# Substitutions in a minibinder against a DUF1090 family protein

The starting design was a helical minibinder of 89 residues, modelled with its second helix lying against a DUF1090 family protein from Phyllobacteriaceae. All structures and outcomes described here came from computation rather than measurement.

Target sequence: MRQQLARHCAVRGKSALAVILLFAAPGLGFAQDEDRSTLPKDVRAFMERRDECDHFRNEEAYDEARGVEIEKGVAKFCTGTDAELESLRQRHRRDPAVTKALSSYEADIE

Starting design: NLVEIVRELNAKHRPEIRHNPKMAILVQQLLRAAFRGDKKAAVEVLKEMIPLAKKMIEKEEAKGHVGSERVKALKAFLKDLEEQAKELQ

Computed backbone of the complex, before any changes:
């Protein structure tokens, strides 16, 4: 796709996707929720494991060795995540801070 | 080029692949076969991905999501898997 628009002076790419990838949105949910120290211990442990699960299942290997590590990471960190998320949502259903913290995780991925 | 074929398949269907950890694992196995140039292994992995994609469709439809955008995307993914398995055999 040719995208020589009058407003842009220097975009010359065959890789339109490369232009999109240059803008990993820096504010993608990271700005407000870095301090988990006040959440219950079981919730913090889950979030650490599930964040690793989400990282590995979203990664594409750049070589064979990385592919092995991704497979291991997915198997290790994603196993049982649906049941654990449901259990924590029920256990802490009266805690608004926990409900908010867990709201960003997709259910039923297994 | 087998690597490019697999990367294009993954890029086209990434939401469907990342949604299910078993599918994400199989895609990594498919990429690994491609990095080795092992077409036979790649076909074998594609043949494992096919019944999983069918199961993912069945699961979504059982939730009442027949005709949803996710089901349409999963069916497109399944079709591409079947075509690639046939073409690489």
């Amino acid at each position: 796709m040719r995208q020589q628009l009058a407003r842009h002076c220097a975009v010359r790419g065959k890789s339109a996707l490369a232009v999109i990838l240059l803008f990993a949105a820096p504010g993608l949910g990271f700005a407000q929720d870095e301090d988990r120290s006040t959440l219950p211990k079981d919730v913090r442990a889950f979030m650490e494991r599930r964040d690793e699960c989400d990282h590995f299942r979203n990664e594409e290997a750049y070589d064979e060795a990385r592919g092995v590590e991704i497979e291991k990471g997915v198997a290790k960190f994603c196993t049982g995540t649906d049941a654990e998320l449901e259990s924590l949502r029920q256990r802490h259903r009266r805690d608004p801070a926990v409900t908010k913290a867990l709201s960003s995780y997709e259910a039923d991925i297994e | 080029n087998l690597v490019e074929i697999v990367r294009e398949l993954n890029a086209k269907h990434r939401p469907e692949i990342r949604h299910n950890p078993k599918m994400a694992i199989l895609v990594q196995q498919l990429l690994r076969a491609a990095f080795r140039g092992d077409k036979k292994a790649a076909v074998e992995v594609l043949k494992e991905m096919i019944p999983l994609a069918k199961k993912m469709i069945e699961k979504e439809e059982a939730k009442g999501h027949v005709g949803s955008e996710r089901v349409k995307a999963l069916k497109a993914f399944l079709k591409d898997l079947e075509e690639q398995a046939k073409e690489l055999q």

Binder helix 2 ran along a largely acidic stretch of the target from Arg57 to Cys78. Helix 1 reached target Arg57, Asn58 and Glu60, and together with helices 3 and 4 it met the target's terminal loop, Glu106 to Glu110. Each step below altered the binder and was compared with the parent sequence, meaning the best design up to that point.

1. Arginine in place of Ile25, with leucine in place of Lys59, was predicted to leave the binder far less able to bind. Ile25 had rested against target Glu71, Val74 and Ala75, while Lys59 had formed a salt bridge with target Asp108 and a hydrogen bond to the Glu110 backbone. The variant could not be placed reliably on the target, and the loss could not be assigned to either substitution alone.

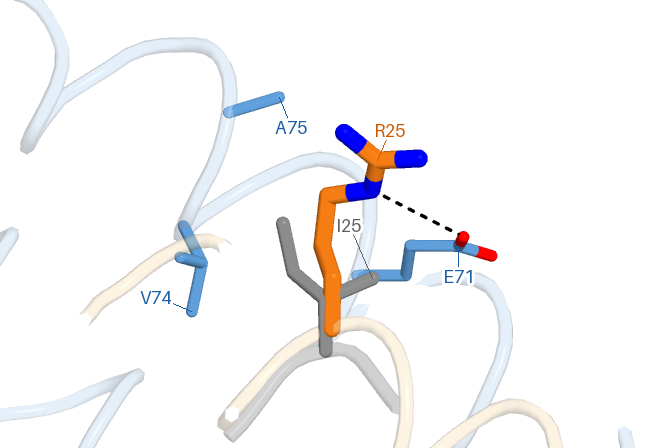
Arginine (orange) in place of Ile25 (gray), with target Glu71, Val74 and Ala75 (blue). In every panel, a dashed line is a polar contact in that particular model; the text counts only contacts that most of the models share.

2. With tyrosine in place of Leu31, the computed affinity was much lower. Leucine had only grazed target Glu60 and Ala61, whereas tyrosine packed against both and hydrogen-bonded to Glu60. However, binder Asn10 and Gln28 lost their hydrogen bonds to target Glu60 and Ala61, respectively, suggesting that the larger ring made its contacts at its neighbours' expense.

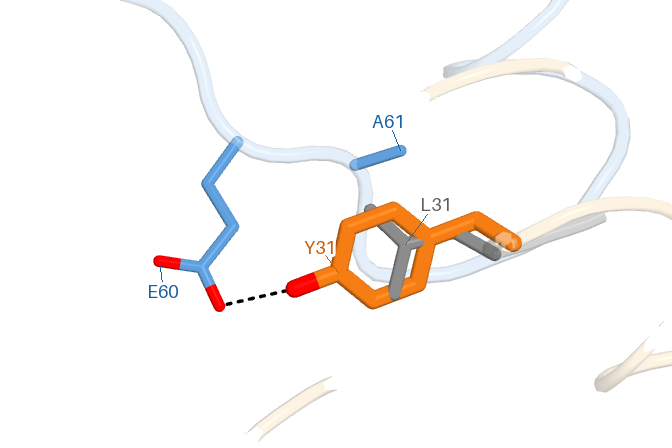
Tyrosine in place of Leu31, with target Glu60 and Ala61.

3. The binder with tyrosine in place of Arg70 was expected to bind about as avidly as the parent sequence, which was retained. The salt bridge from helix 4 to target Glu106 disappeared, as did the packing of binder His19 against target Ile109. Tyrosine found no lasting partner, so the bridge appeared dispensable.

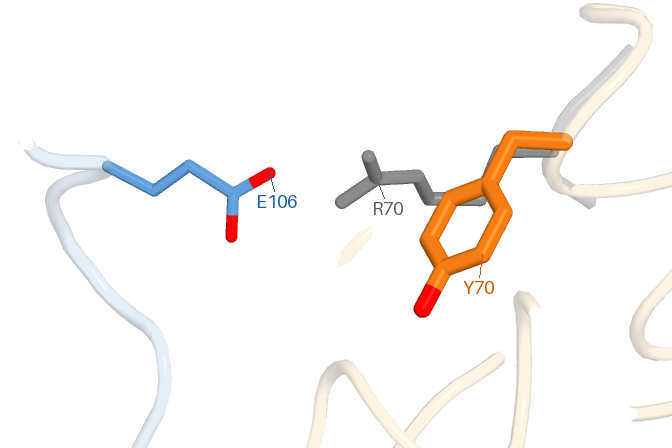
Tyrosine in place of Arg70, with target Glu106.

4. In silico, affinity declined sharply with valine in place of Leu31. Valine merely brushed target Ala61, and binder Gln28 and Phe35 lost their contacts with that residue. Valine is shorter and less favorable in helices than leucine, which may have unsettled this part of helix 2.

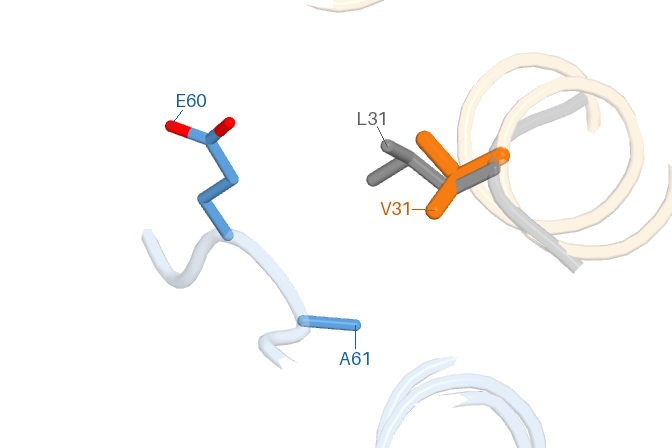
Valine in place of Leu31, with target Glu60 and Ala61.

5. Isoleucine in place of Arg70 was modelled as roughly affinity-neutral and was not adopted. Like tyrosine, it gave up the salt bridge to target Glu106 without a steady replacement, again implying that this charge pair contributed little.

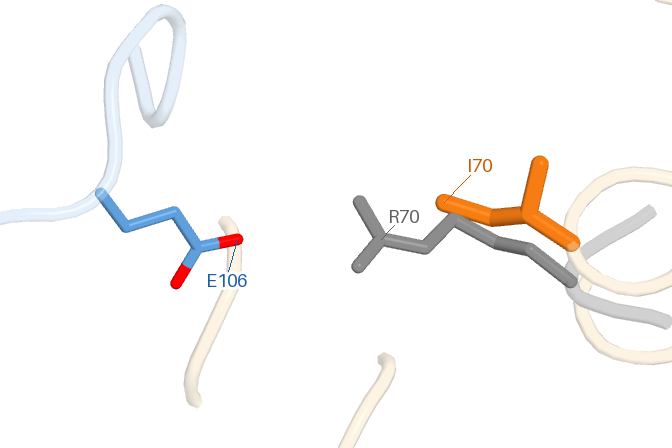
Isoleucine in place of Arg70, with target Glu106.

6. Arginine in place of His19 was predicted to make the binder better able to bind, and it entered the parent sequence. At the end of helix 1, histidine had hydrogen-bonded to target Glu106 and leaned on Ile109. Arginine lay against Glu106 and formed a salt bridge with it, so its reach and positive charge plausibly suited the acidic loop.

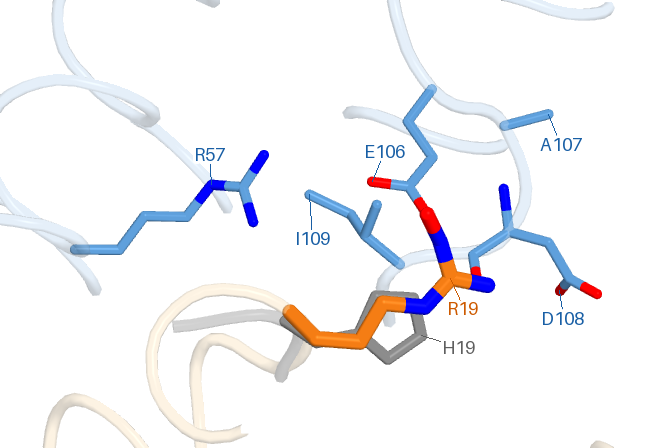
Arginine in place of His19, with target Arg57 and Glu106 to Ile109.

7. With glutamate in place of Arg18 and asparagine in place of Arg70, the predicted affinity was much lower. Arg18 had packed against target Asn58 and bonded through its backbone to Arg57, despite their like charges, while Arg70 had paired with target Glu106. No dependable binding arrangement emerged. The earlier tolerance at position 70 cast suspicion on the glutamate, an added negative charge near an acidic surface, but it was not tested alone.

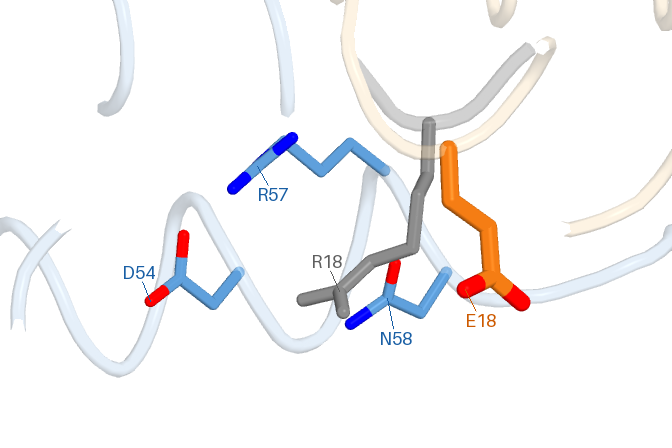
Glutamate in place of Arg18, with target Asp54, Arg57 and Asn58.

8. The binder with leucine in place of Ile25 was expected to bind far less avidly than the parent sequence. Isoleucine had sat against target Glu71 and Val74, and the variant had no reliable placement. Because these side chains differ only in branching, the site seemed to depend on shape as well as hydrophobicity.

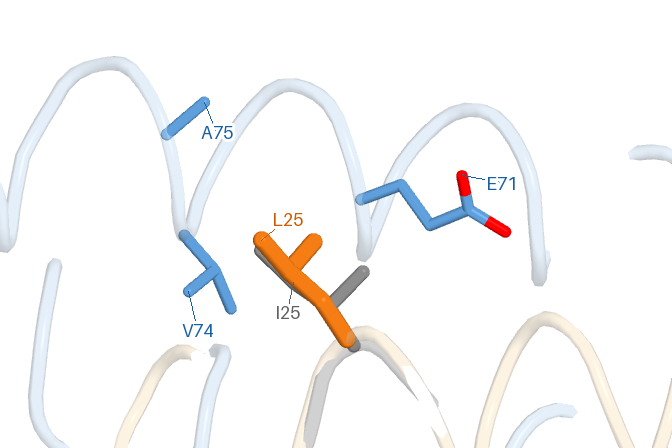
Leucine in place of Ile25, with target Glu71, Val74 and Ala75.

9. With tyrosine in place of Gln28 and aspartate in place of Arg36, affinity fell steeply in silico. Gln28 had hydrogen-bonded to the target backbone at Glu59 and Ala61, whereas tyrosine lay against Asp63 and Glu64 in a shifted complex. Aspartate lost the salt bridge that Arg36 had made to target Glu64, and helix 1 lost polar contacts. Either the ring's bulk or the charge reversal could have been responsible.

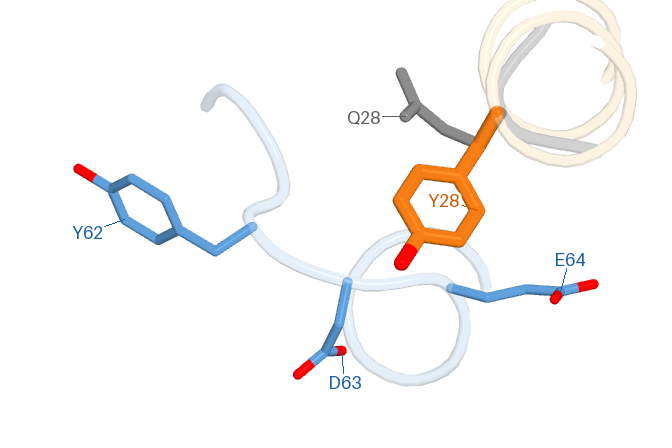
Tyrosine in place of Gln28, with the old binder laid onto the new pose beside target Tyr62, Asp63 and Glu64.

10. Serine in place of Gln28 was computed to enhance affinity and was carried forward. It exchanged glutamine's hydrogen bonds to the target loop for bonds to Glu71 and the Gly67 backbone on the target helix. A small polar residue may have fitted well between the helices, although binder Glu60 now approached the like-charged target Asp108.

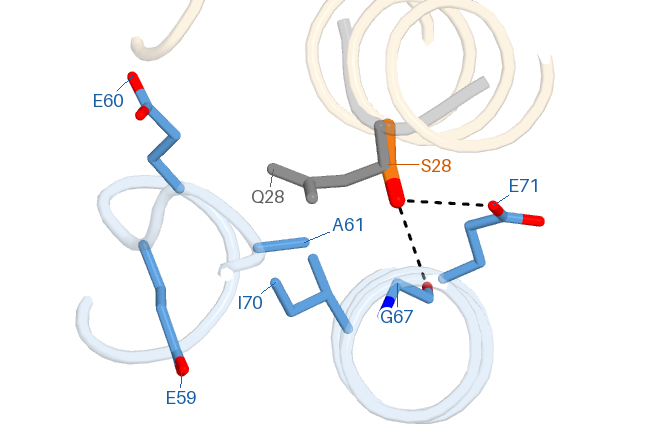
Serine in place of Gln28, with target Glu59, Ala61, Gly67 and Glu71.

11. Histidine in place of Arg19, a reversion, was predicted to leave the binder about as able to bind, and arginine stayed. The salt bridge to target Glu106 gave way to a hydrogen bond and packing against Ile109. Arginine's earlier advantage was thus not evident alongside Ser28, for reasons the contacts did not reveal.

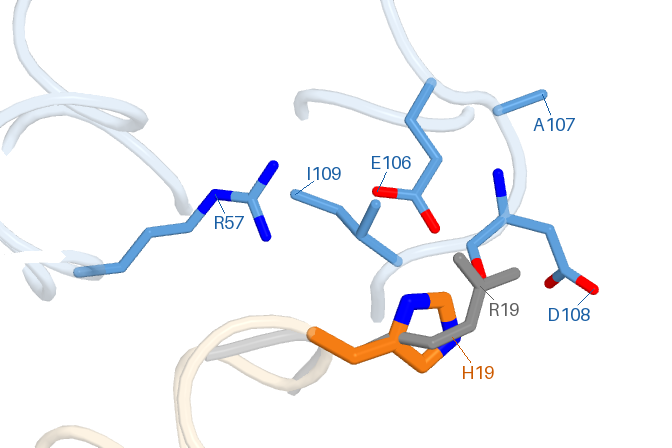
Histidine in place of Arg19, with target Arg57 and Glu106 to Ile109.

12. With alanine in place of Phe35, the modelled affinity was far lower. The ring had covered target Ala61, Tyr62 and Asp63, whereas alanine scarcely reached Tyr62. Binder Arg7 and Ser28 also lost contacts with target Glu60 and Glu71, respectively, consistent with the ring anchoring this end of helix 2.

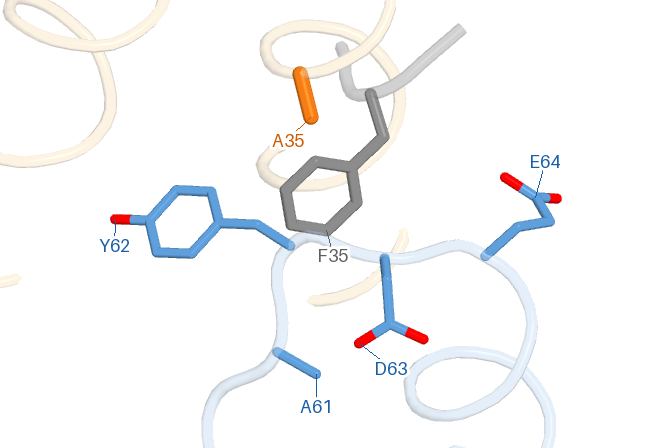
Alanine in place of Phe35, with target Ala61 to Glu64.

13. The binder with asparagine in place of Arg18 and lysine in place of Val27 was expected to bind more avidly and became the parent sequence. Asn18 kept the hydrogen bonds to target Arg57 and Asn58 and added packing against Arg57. Lys27 reached the target backbone at Glu59, where valine had made no lasting contact. Binder Arg19 and Asn20 gained bonds to the backbone of the target's terminal loop, while Arg7 and Asn10 lost theirs to target Glu60. Less repulsion near Arg57 or the new lysine bond might have explained the gain, but the two were not separated.

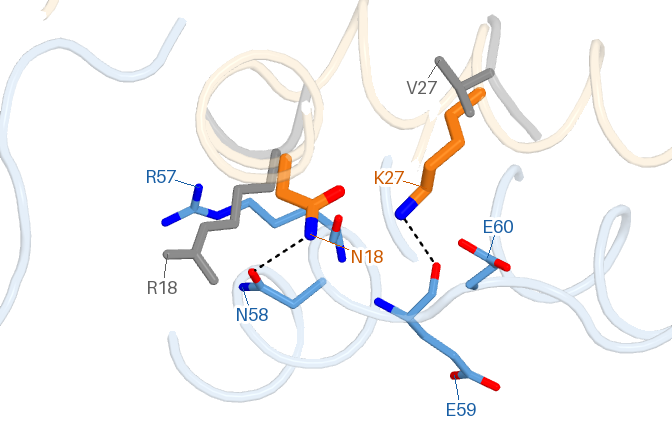
Asparagine in place of Arg18 and lysine in place of Val27, with target Arg57 to Glu60.

14. In silico, glutamine in place of Ser28 gave affinity on par with the parent sequence, so serine remained. Serine had packed against target Gly67 and Glu71. Glutamine did likewise, added Ile70 and restored its bonds to the Glu59 and Ala61 backbone, but the extra contacts brought no evident benefit.

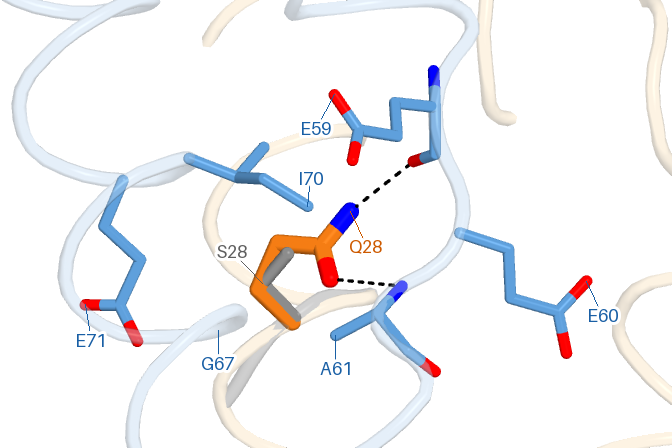
Glutamine in place of Ser28, with target Glu59, Ala61, Gly67, Ile70 and Glu71.

15. Tyrosine in place of Arg7 was an essentially affinity-neutral substitution in the prediction and was not kept. By now, this helix 1 arginine only skimmed target Glu60 and Tyr62. Tyrosine pressed against Glu60 and hydrogen-bonded to the Ala61 backbone, so closer contact here seemed to matter little.

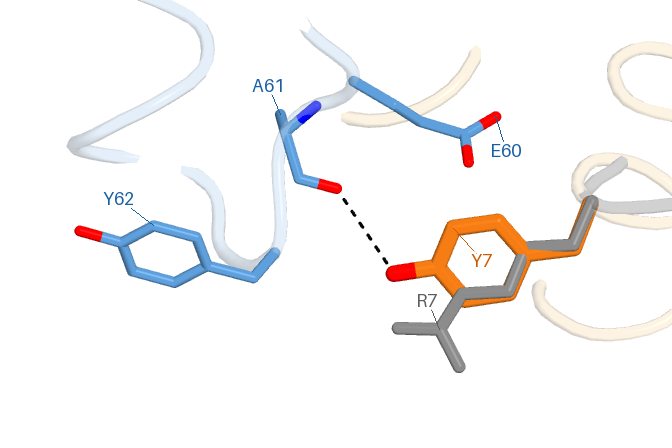
Tyrosine in place of Arg7, with target Glu60, Ala61 and Tyr62.

16. Arginine in place of Lys27, with aspartate in place of Leu31, was predicted to leave binding about the same, and the parent sequence stood. Arginine kept the bond to target Glu59 and added a bond to the Arg57 backbone and a salt bridge to Glu60. Aspartate largely lost leucine's packing against Glu60. A gain at one position may have offset a loss at the other.

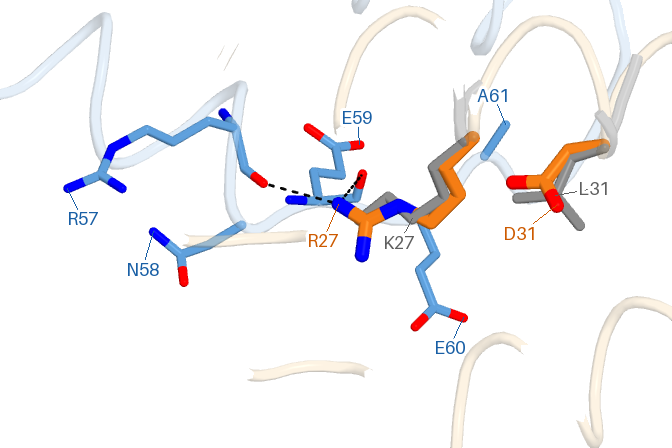
Arginine in place of Lys27 and aspartate in place of Leu31, with target Arg57 to Ala61.

17. With lysine in place of Gln29, the computed affinity was about the same, and glutamine was retained. Packing against target Glu71 gave way to a salt bridge and a backbone hydrogen bond. Binder Arg32 already paired with Glu71, which perhaps left little for another positive charge to add.

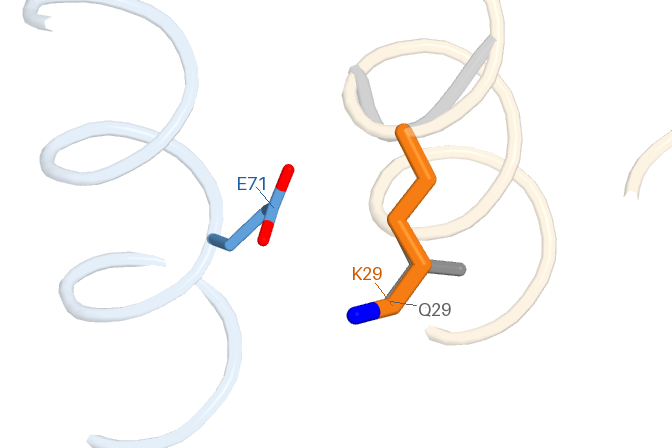
Lysine in place of Gln29, with target Glu71.

18. The binder with lysine in place of Ala24 and phenylalanine in place of Leu31 was expected to bind less avidly than the parent sequence. Lysine preserved alanine's packing against target Arg57 and added bonds to the target backbone and a salt bridge to Glu60. Phenylalanine lost leucine's contact with Glu60, while binder Asn18 and Lys27 lost their bonds to target Asn58 and Glu59. The larger residues may have displaced useful contacts, though neither was tested alone.

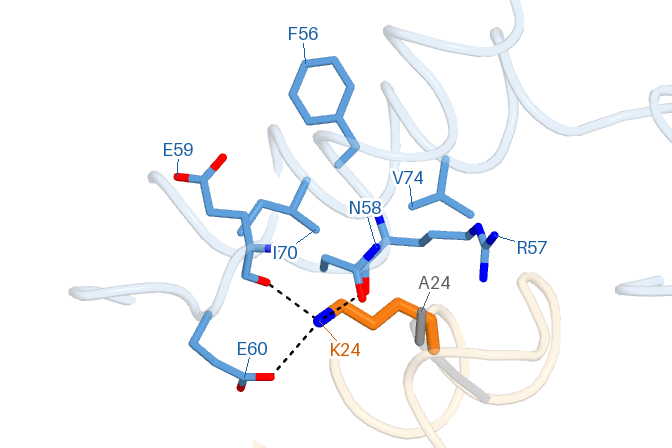
Lysine in place of Ala24, with target Phe56 to Glu60, Ile70 and Val74.

19. In silico, affinity dropped greatly with phenylalanine in place of Arg32. The ring still lay against target Glu64, Gly67 and Val68, but the salt bridges to Glu64 and Glu71 were gone, and binder Ile25, Ser28 and Gln29 each lost some packing. Arginine's charge therefore appeared important for seating helix 2.

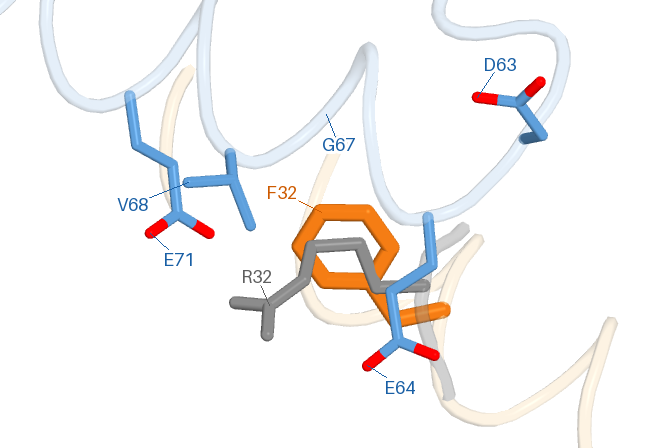
Phenylalanine in place of Arg32, with target Glu64, Gly67, Val68 and Glu71.

The best design was that of step 13, with asparagine in place of Arg18, arginine in place of His19, lysine in place of Val27 and serine in place of Gln28. It was predicted to bind far better than the starting design, and its interface was modelled with confidence.

Final design: NLVEIVRELNAKHRPEINRNPKMAILKSQLLRAAFRGDKKAAVEVLKEMIPLAKKMIEKEEAKGHVGSERVKALKAFLKDLEEQAKELQ

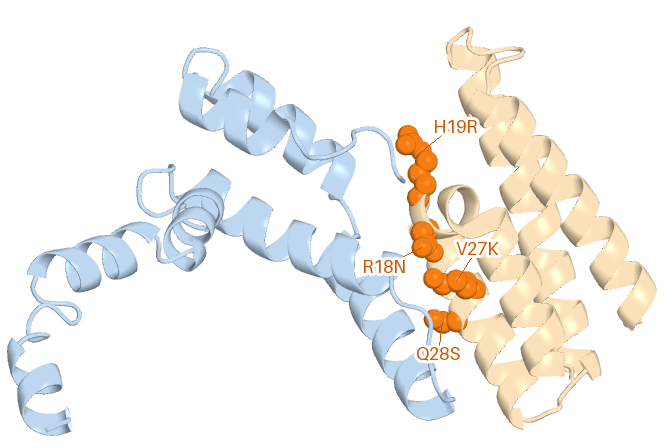
The final complex, with the target in pale blue, the binder in pale orange and the side chains that differ from the start as orange spheres.

Overall, the predictions favored a binder whose second helix carried isoleucine at position 25 against the target helix, arginine at 32 between target Glu64 and Glu71, and phenylalanine at 35 over the target loop at Ala61 to Asp63. Around these, they favored Asn18 together with Lys27 near target Arg57 to Glu59, arginine or histidine at 19 facing target Glu106, and serine or, in the final background, glutamine at 28. Leucine was the safest choice at 31, while binder positions 7, 29 and 70 tolerated the substitutions tried.

The predictions disfavored altered branching at 25, tyrosine or valine at 31, an uncharged ring at 32 and truncation at 35. Acidic residues at 18 or 36 and tyrosine at 28 were also suspect, although they appeared only in paired substitutions. Added hydrogen bonds and salt bridges did not reliably raise predicted affinity, even against this acidic surface.